A proline, following directly on a glycine, was the most distinctive residue of the site. It lay on a strand of the target, an FeS cluster biogenesis domain-containing protein from Acidiplasma, among isoleucines and several positively charged side chains. The binder was a helical miniprotein of 78 residues.

Target sequence: MFEYDAGNGKIMVSEGIKKILQNNVLLLKITLEQGPCTDNMCQLIKKPSYEINSDFKYKDSFKIDKDIKIEIPKDIYNSISHERDRVVIKDGISGKIVIRGLSLVGTA

Starting binder: NPEVRREVRRYLEELLREIERKPLSQEEVYNFLKDMAKKLGLKLSDESLRFAARMVLEWPENVDFLVDMVTSFIAAEN

This is the structural model for those sequences.
Amino acid sequence: MFEYDAGNGKIMVSEGIKKILQNNVLLLKITLEQGPCTDNMCQLIKKPSYEINSDFKYKDSFKIDKDIKIEIPKDIYNSISHERDRVVIKDGISGKIVIRGLSLVGTA
Amino acid sequence: NPEVRREVRRYLEELLREIERKPLSQEEVYNFLKDMAKKLGLKLSDESLRFAARMVLEWPENVDFLVDMVTSFIAAEN
């Protein structure tokens, strides 16, 4: 398990992620989806997501550039630090990357 | 409601263990969630149950997200 600081938060990465990424960069993302609606009220769902890029994409992102390369957009980084999130990034059963522990994720 | 959240987490963890052992269809996950709501004495709309079933299958190992989402649907509908 690799462990990195992200301000006041922690990023923990399983060793299986290194094999998936090789030298590529894992960009963390939050995507929005309109959830179920009752009458005129719909919930907004913030979902964890990611991109795998050949290089770092943003100038103002928080960057981990060590055994594992991870890019965290500034707004996501600020939330991780402020909430003292303990983020876990691991290889899932389906072969997908699983991102857990983001306080931003869930209903708005 | 921390009691509801705890019970939702317990059911979702059991569901996710079942999915790990064998693939479940969206309808099977929907029926599991519908039975969960019934056993807890809670209302969840058909739209919420189907949305949650899809999310369980898309993010089967993100239990914190799933618990937060389902608990929020329950809070809005009860």

Every structure here was computed, and every verdict on binding came from a prediction of the interface, with nothing measured.

At the outset, the binder's third and fourth helices lay against the target's Pro36 and Ile45, and the loop between them reached the target's Ile93 and Arg100. Each round mutated the current lead, initially the starting binder, and was judged against it.

Round 1 combined Glu20→Val, Arg54→Ile and Ser72→Tyr, and was disfavored by the calculation. In the lead, Glu20 had rested against the target's Ile93, Arg54 had formed a salt bridge with its Glu33, and Ser72 had hydrogen-bonded to its Gln43 and Thr107. The variant could not be placed reliably, so its contacts were unknown. Isoleucine cannot form a salt bridge, and tyrosine may have been too bulky for position 72.

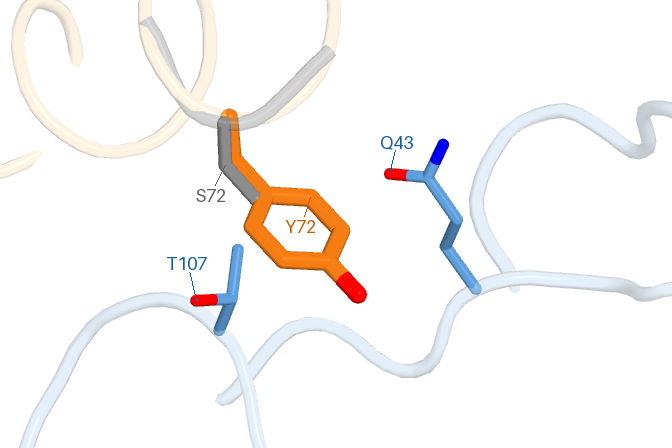
Ser72→Tyr beside the target's Gln43 and Thr107, with the old side chain gray, the new one orange and target residues blue. Throughout, dashed lines are the polar contacts of just the one model drawn; the discussion ignores those that don't recur across predictions.

With Phe51→Leu and Arg54→Asn, round 2 was less likely to bind, by the model. The ring of Phe51, on the third helix, had covered the target's Glu33, Gly35, Pro36 and Ile45. No dependable arrangement emerged for the variant. Asparagine, like isoleucine before it, lacked the charge to pair with Glu33, a possible shared cause that neither round isolated.

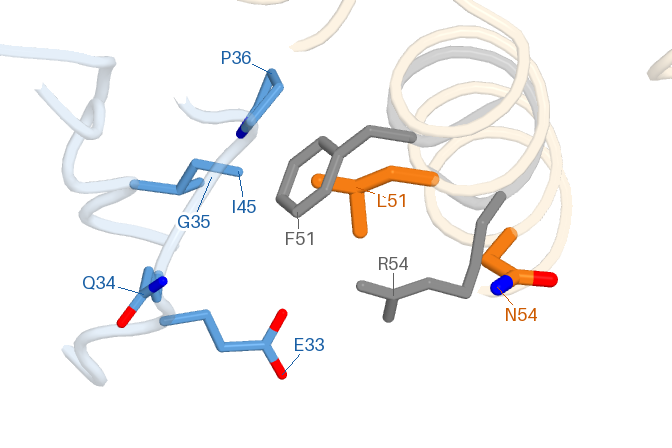
Phe51→Leu and Arg54→Asn with the target's Glu33, Gln34, Gly35, Pro36 and Ile45.

Round 3 brought Glu58→Tyr and Asn62→Leu, which the calculation disfavored. Glu58 had only grazed the target's Lys47 and Lys96, whereas Asn62, in the loop, had hydrogen-bonded to the backbone of its Ile99 and leaned on Arg100. Leucine's side chain cannot make such a bond, which may explain why the variant's position was uncertain.

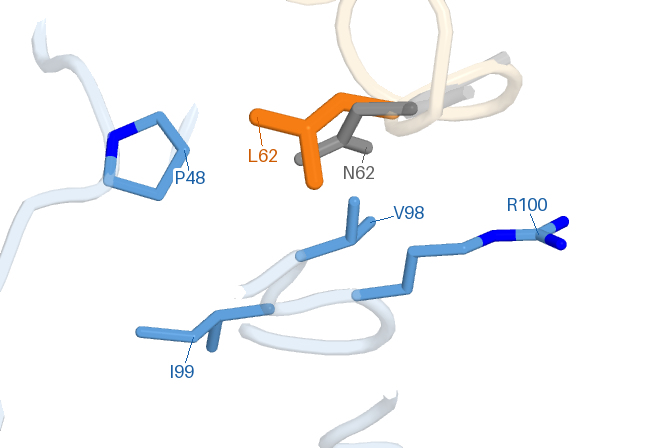
Asn62→Leu, overlaid on the earlier pose, with the target's Pro48, Val98, Ile99 and Arg100.

Glu20→Gln, Glu47→Arg and Glu58→Asp made round 4 less likely to bind, by the model. The binder's Glu47, on the third helix, had touched the target's Pro36 and hydrogen-bonded to the backbone of Cys37. Arginine reversed the charge and could not accept a hydrogen bond as glutamate does. Without a trustworthy structure, its part could not be separated from the other two.

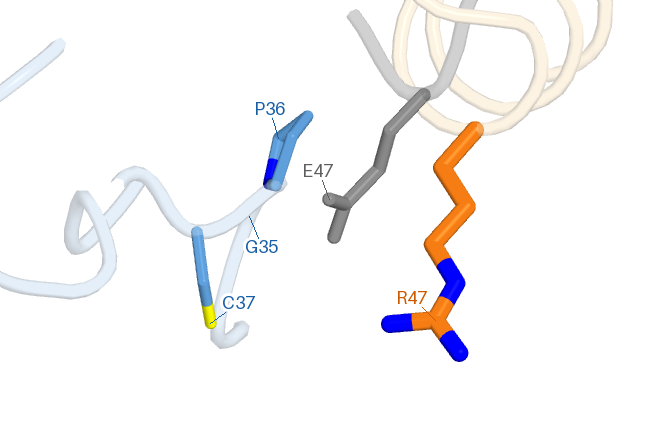
Glu47→Arg near the target's Gly35, Pro36 and Cys37.

In round 5, Glu47→Trp, Glu61→Tyr and Phe73→Val were disfavored by the calculation. Glu61, in the loop, had fitted against the target's Gly92, Ile93 and Val98 and hydrogen-bonded to the Ile93 backbone. Phe73, on the fourth helix, had covered Pro36, Gln43 and Ile45. The model found no convincing placement, perhaps because both ends of the interface were disturbed at once.

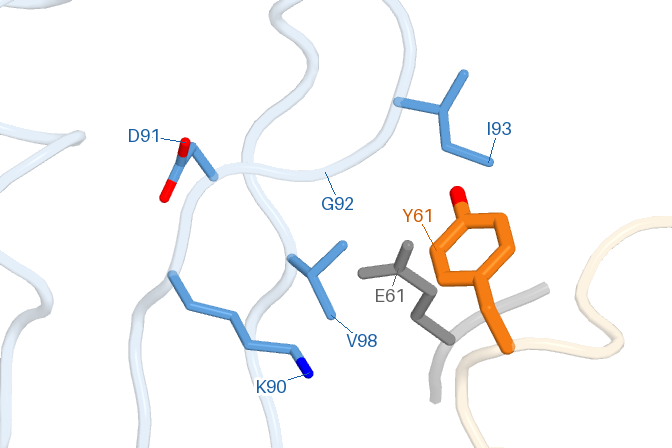
Glu61→Tyr among the target's Lys90, Asp91, Gly92, Ile93 and Val98.

Round 6 carried Glu61→Asp, Phe65→Lys and Phe73→Leu, and the model rated it less likely to bind. Aspartate kept the charge of Glu61 but shortened its reach. Lysine put a charge where Phe65 had met the target's hydrophobic Ile45 and Val105, and leucine removed the ring at 73. Any of these could have left the complex as poorly defined as it was.

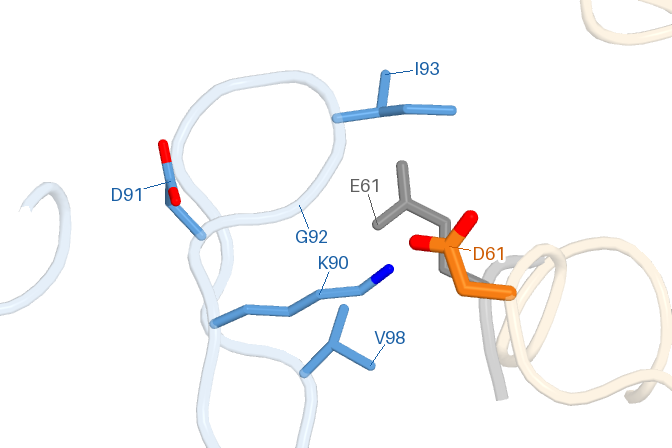
Glu61→Asp among the target's Lys90, Asp91, Gly92, Ile93 and Val98.

Glu20→Lys, Asp64→Leu and Ala76→Ser left round 7 about as likely to bind, by the model, and the lead stayed. Lys20 no longer reached the target's Ile93, and Leu64 gave up the salt bridge to its Arg100, but Ser76 gained a hydrogen bond to its Thr38. The binder's Glu61 exchanged its Gly92 contact and Ile93 hydrogen bond for a salt bridge with Lys90. Gains and losses apparently balanced.

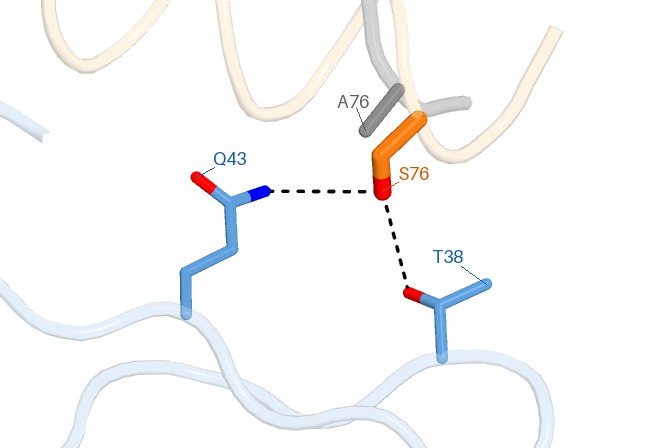
Ala76→Ser beside the target's Thr38 and Gln43.

Round 8 joined Glu47→Asp, Phe51→Asp and Asn62→Gly, a set the calculation disfavored. Aspartate at 51 put a negative charge where the ring had touched the target's Glu33, inviting repulsion, and glycine removed the side chain that had bonded to its Ile99. These remained inferences, since the variant had no credible bound structure.

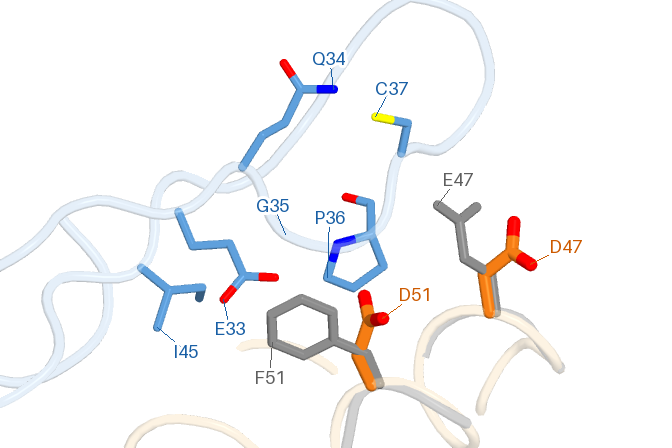
Phe51→Asp and Glu47→Asp, overlaid on the earlier pose, with the target's Glu33 to Cys37 and Ile45.

In round 9, Glu47→Met, Phe51→Lys and Asn62→His left the binder less likely to bind, by the model. Its placement was again unresolved. Methionine lacked the carboxylate that had served at the target's Cys37, and lysine brought a charge to the largely nonpolar surface around Pro36. Both charges had now appeared at 51 in disfavored variants, though always alongside changes at 47 and 62.

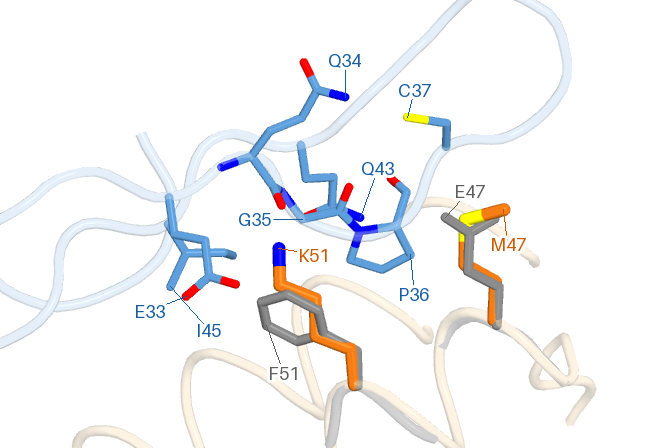
Phe51→Lys and Glu47→Met, overlaid on the earlier pose, with the target's Glu33 to Cys37, Gln43 and Ile45.

The calculation disfavored the Glu61→Arg, Ser72→Met and Ala76→Leu of round 10. Arginine placed a positive charge near the target's Lys90, while two small side chains on the fourth helix, both near its Gln43, grew larger. Repulsion or crowding was plausible, but the predicted complex was too uncertain to show either.

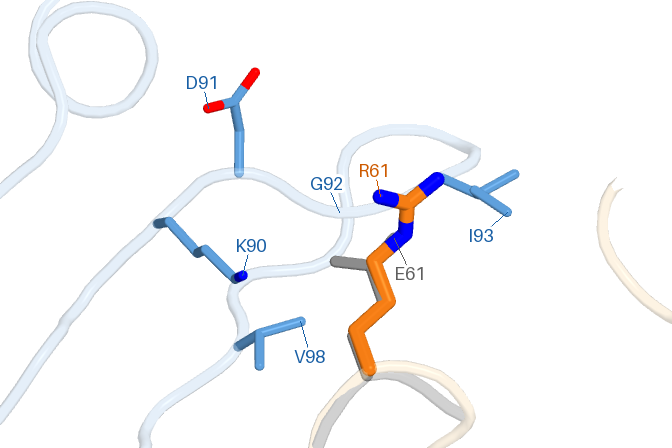
Arg replacing Glu61 among the target's Lys90, Asp91, Gly92, Ile93 and Val98.

Round 11 paired Glu13→Trp with Trp59→Glu and was favored by the calculation, becoming the current lead. Trp59, in the loop, had rested on the target's Pro48. Glu59 instead lay along its Lys47 and formed a salt bridge with it, as the binder's Glu58 now did too, while Asn62 lost touch with Arg100. Position 13 made no lasting contact before or after. Charge pairing was thus the likelier explanation, although the mutations were not tested separately.

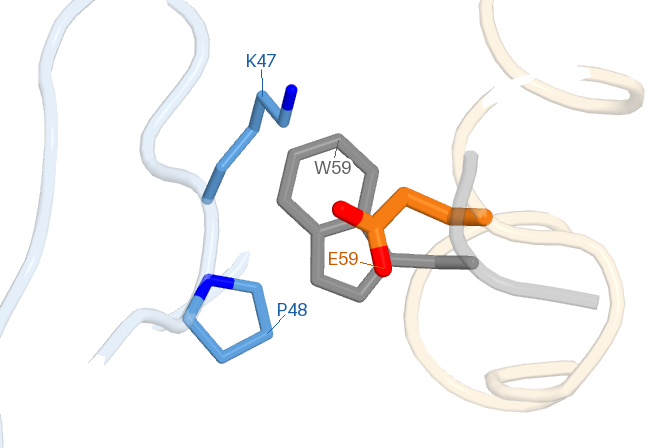
Trp59→Glu beside the target's Lys47 and Pro48.

With Pro2→Arg, Phe32→Tyr and Ser72→Ala, round 12 was neither favored nor disfavored by the calculation, and was not kept. Positions 2 and 32 had no regular contact with the target. Ala72 still touched its Thr107 but lost both of serine's hydrogen bonds, and Glu59 parted from Lys47. Those bonds seemed dispensable, and the contacts did not show what, if anything, made up for them.

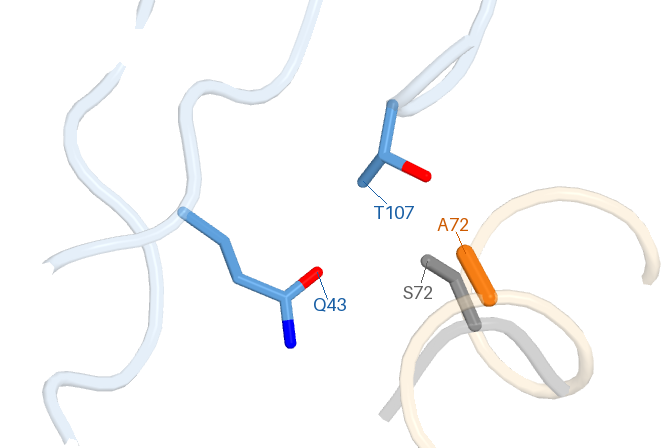
Ser72→Ala beside the target's Gln43 and Thr107.

Phe51→Gln, Met55→Gln and Ser72→Ala made round 13 far more likely to bind, by the model, and it took over as the lead. The binder shifted on the target. Gln51 traded the ring's broad contact for a hydrogen bond to the backbone of the target's Gln34, Gln55 only brushed Glu33, and Ala72 settled against Pro36. The binder's Trp13 now met Arg100, and its Glu61 gained a salt bridge to Lys90 and a backbone hydrogen bond to Arg100. Its Glu47 let go of Pro36 and Cys37.

A long, neutral amide may have suited this shifted arrangement as leucine, aspartate and lysine at 51 could not. Those variants had carried other mutations, however, and the gain here belonged to the set.

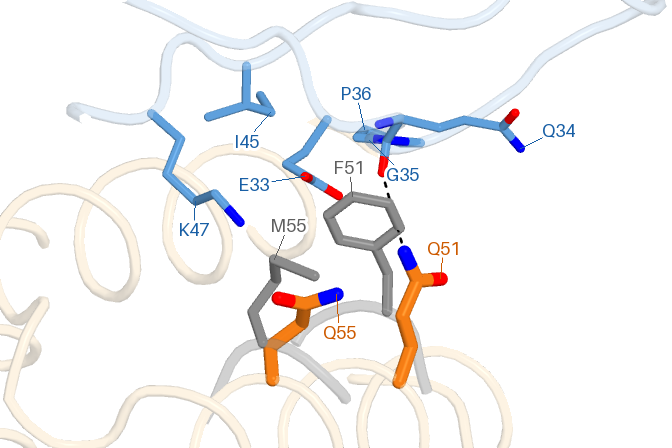
Phe51→Gln and Met55→Gln with the target's Glu33 to Pro36, Ile45 and Lys47.

Round 14 introduced Pro2→Arg, Glu18→Ile and Gln55→Met, and the calculation favored it, making it the current lead. Arg2 and Ile18, on the first helix, held no persistent contact with the target, and the restored Met55 merely skimmed its Gln34. Elsewhere, the binder's Met69 came to rest on Gly35, and its Glu20 left Ile93. The contacts offered no clear explanation, but glutamine at 55 was evidently not needed.

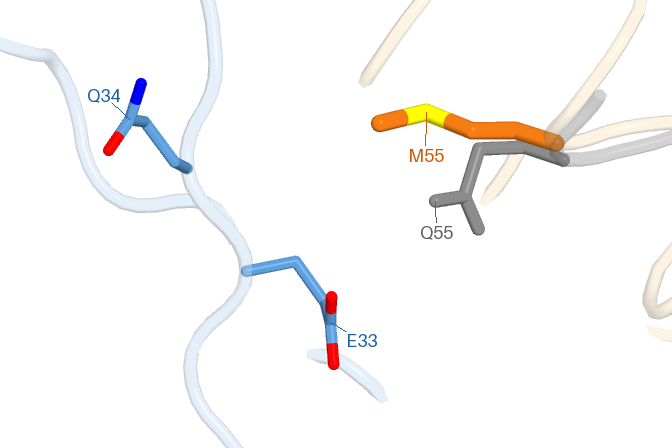
Gln55→Met near the target's Glu33 and Gln34.

After Met55→Phe, Glu61→Ile and Asp68→Gln in round 15, the binder was far less likely to bind, by the model, and could not be positioned with any certainty. Met55 and Asp68 had been at the fringe of the interface. Glu61, by contrast, had engaged the target's Lys90, Gly92, Ile93, Val98 and Arg100. Isoleucine could not preserve its salt bridge, making that mutation the chief suspect.

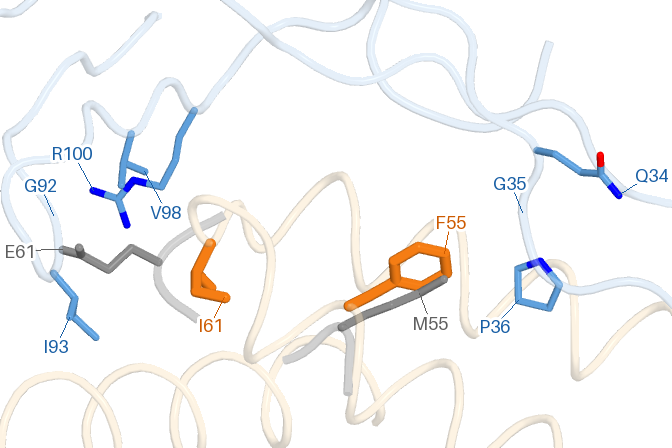
Glu61→Ile and Met55→Phe with the target's Gln34 to Pro36, Gly92, Ile93, Val98 and Arg100.

Round 16 changed the fourth helix with Asp64→Asn, Phe73→Met and Ala76→Lys, and was disfavored by the calculation. Asp64 had hydrogen-bonded to the backbone of the target's Gly101, which Asn64 scarcely reached. Met73 kept the contact with Pro36 but lost the one with Gly35, and Lys76 touched Pro36 as alanine had. The lost bond and the reduced cover over the glycine probably contributed.

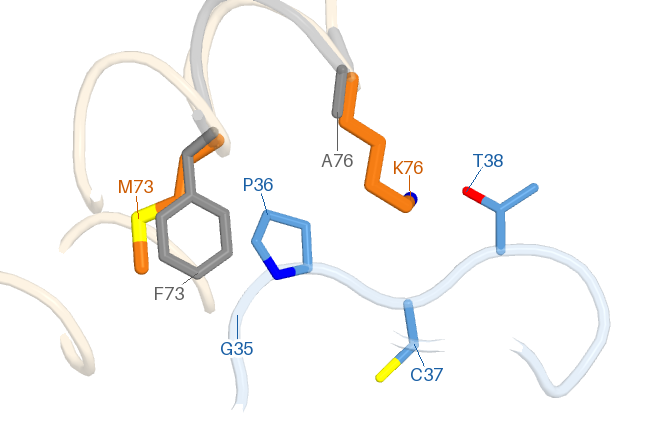
Ala76→Lys and Phe73→Met against the target's Gly35, Pro36, Cys37 and Thr38.

The best design overall came from round 14. It carried Pro2→Arg, Glu13→Trp, Glu18→Ile, Phe51→Gln, Trp59→Glu and Ser72→Ala. By the model, it was far more likely to bind than the starting binder, and its interface was predicted with confidence.

Final binder: NREVRREVRRYLWELLRIIERKPLSQEEVYNFLKDMAKKLGLKLSDESLRQAARMVLEEPENVDFLVDMVTAFIAAEN

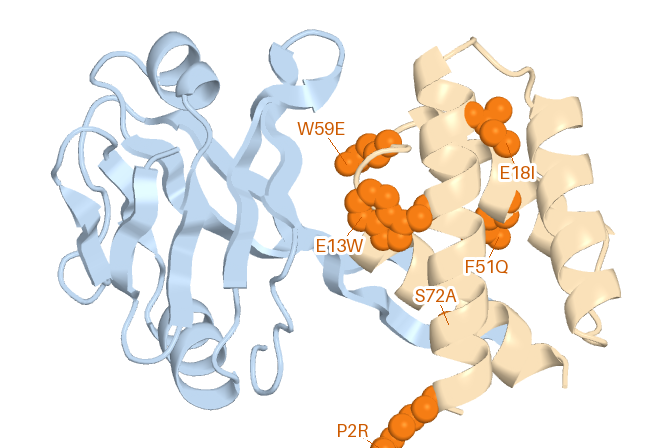
The whole final complex, with the target pale blue, the binder pale orange and side chains that differ from the start as orange spheres.

The predictions favored a nonpolar cover for the target's Gly35, Pro36 and Ile45, supplied by Phe65, Met69 and Phe73, with small alanines at 72 and 76 against the proline. They also favored acidic loop residues facing the target's lysines: Glu59 at Lys47 and, above all, Glu61 at Lys90 and the neighboring Ile93. Trp13 against Arg100 and Asp64 at the Gly101 backbone completed the interface, and neutral glutamine at 51 accompanied the large predicted gain.

The changes to avoid were replacing Glu61, even with aspartate, removing the rings at 65 or 73, putting large side chains at 72 or 76, and placing a charge at 51. Each appeared only in variants the calculation disfavored, though always together with other mutations.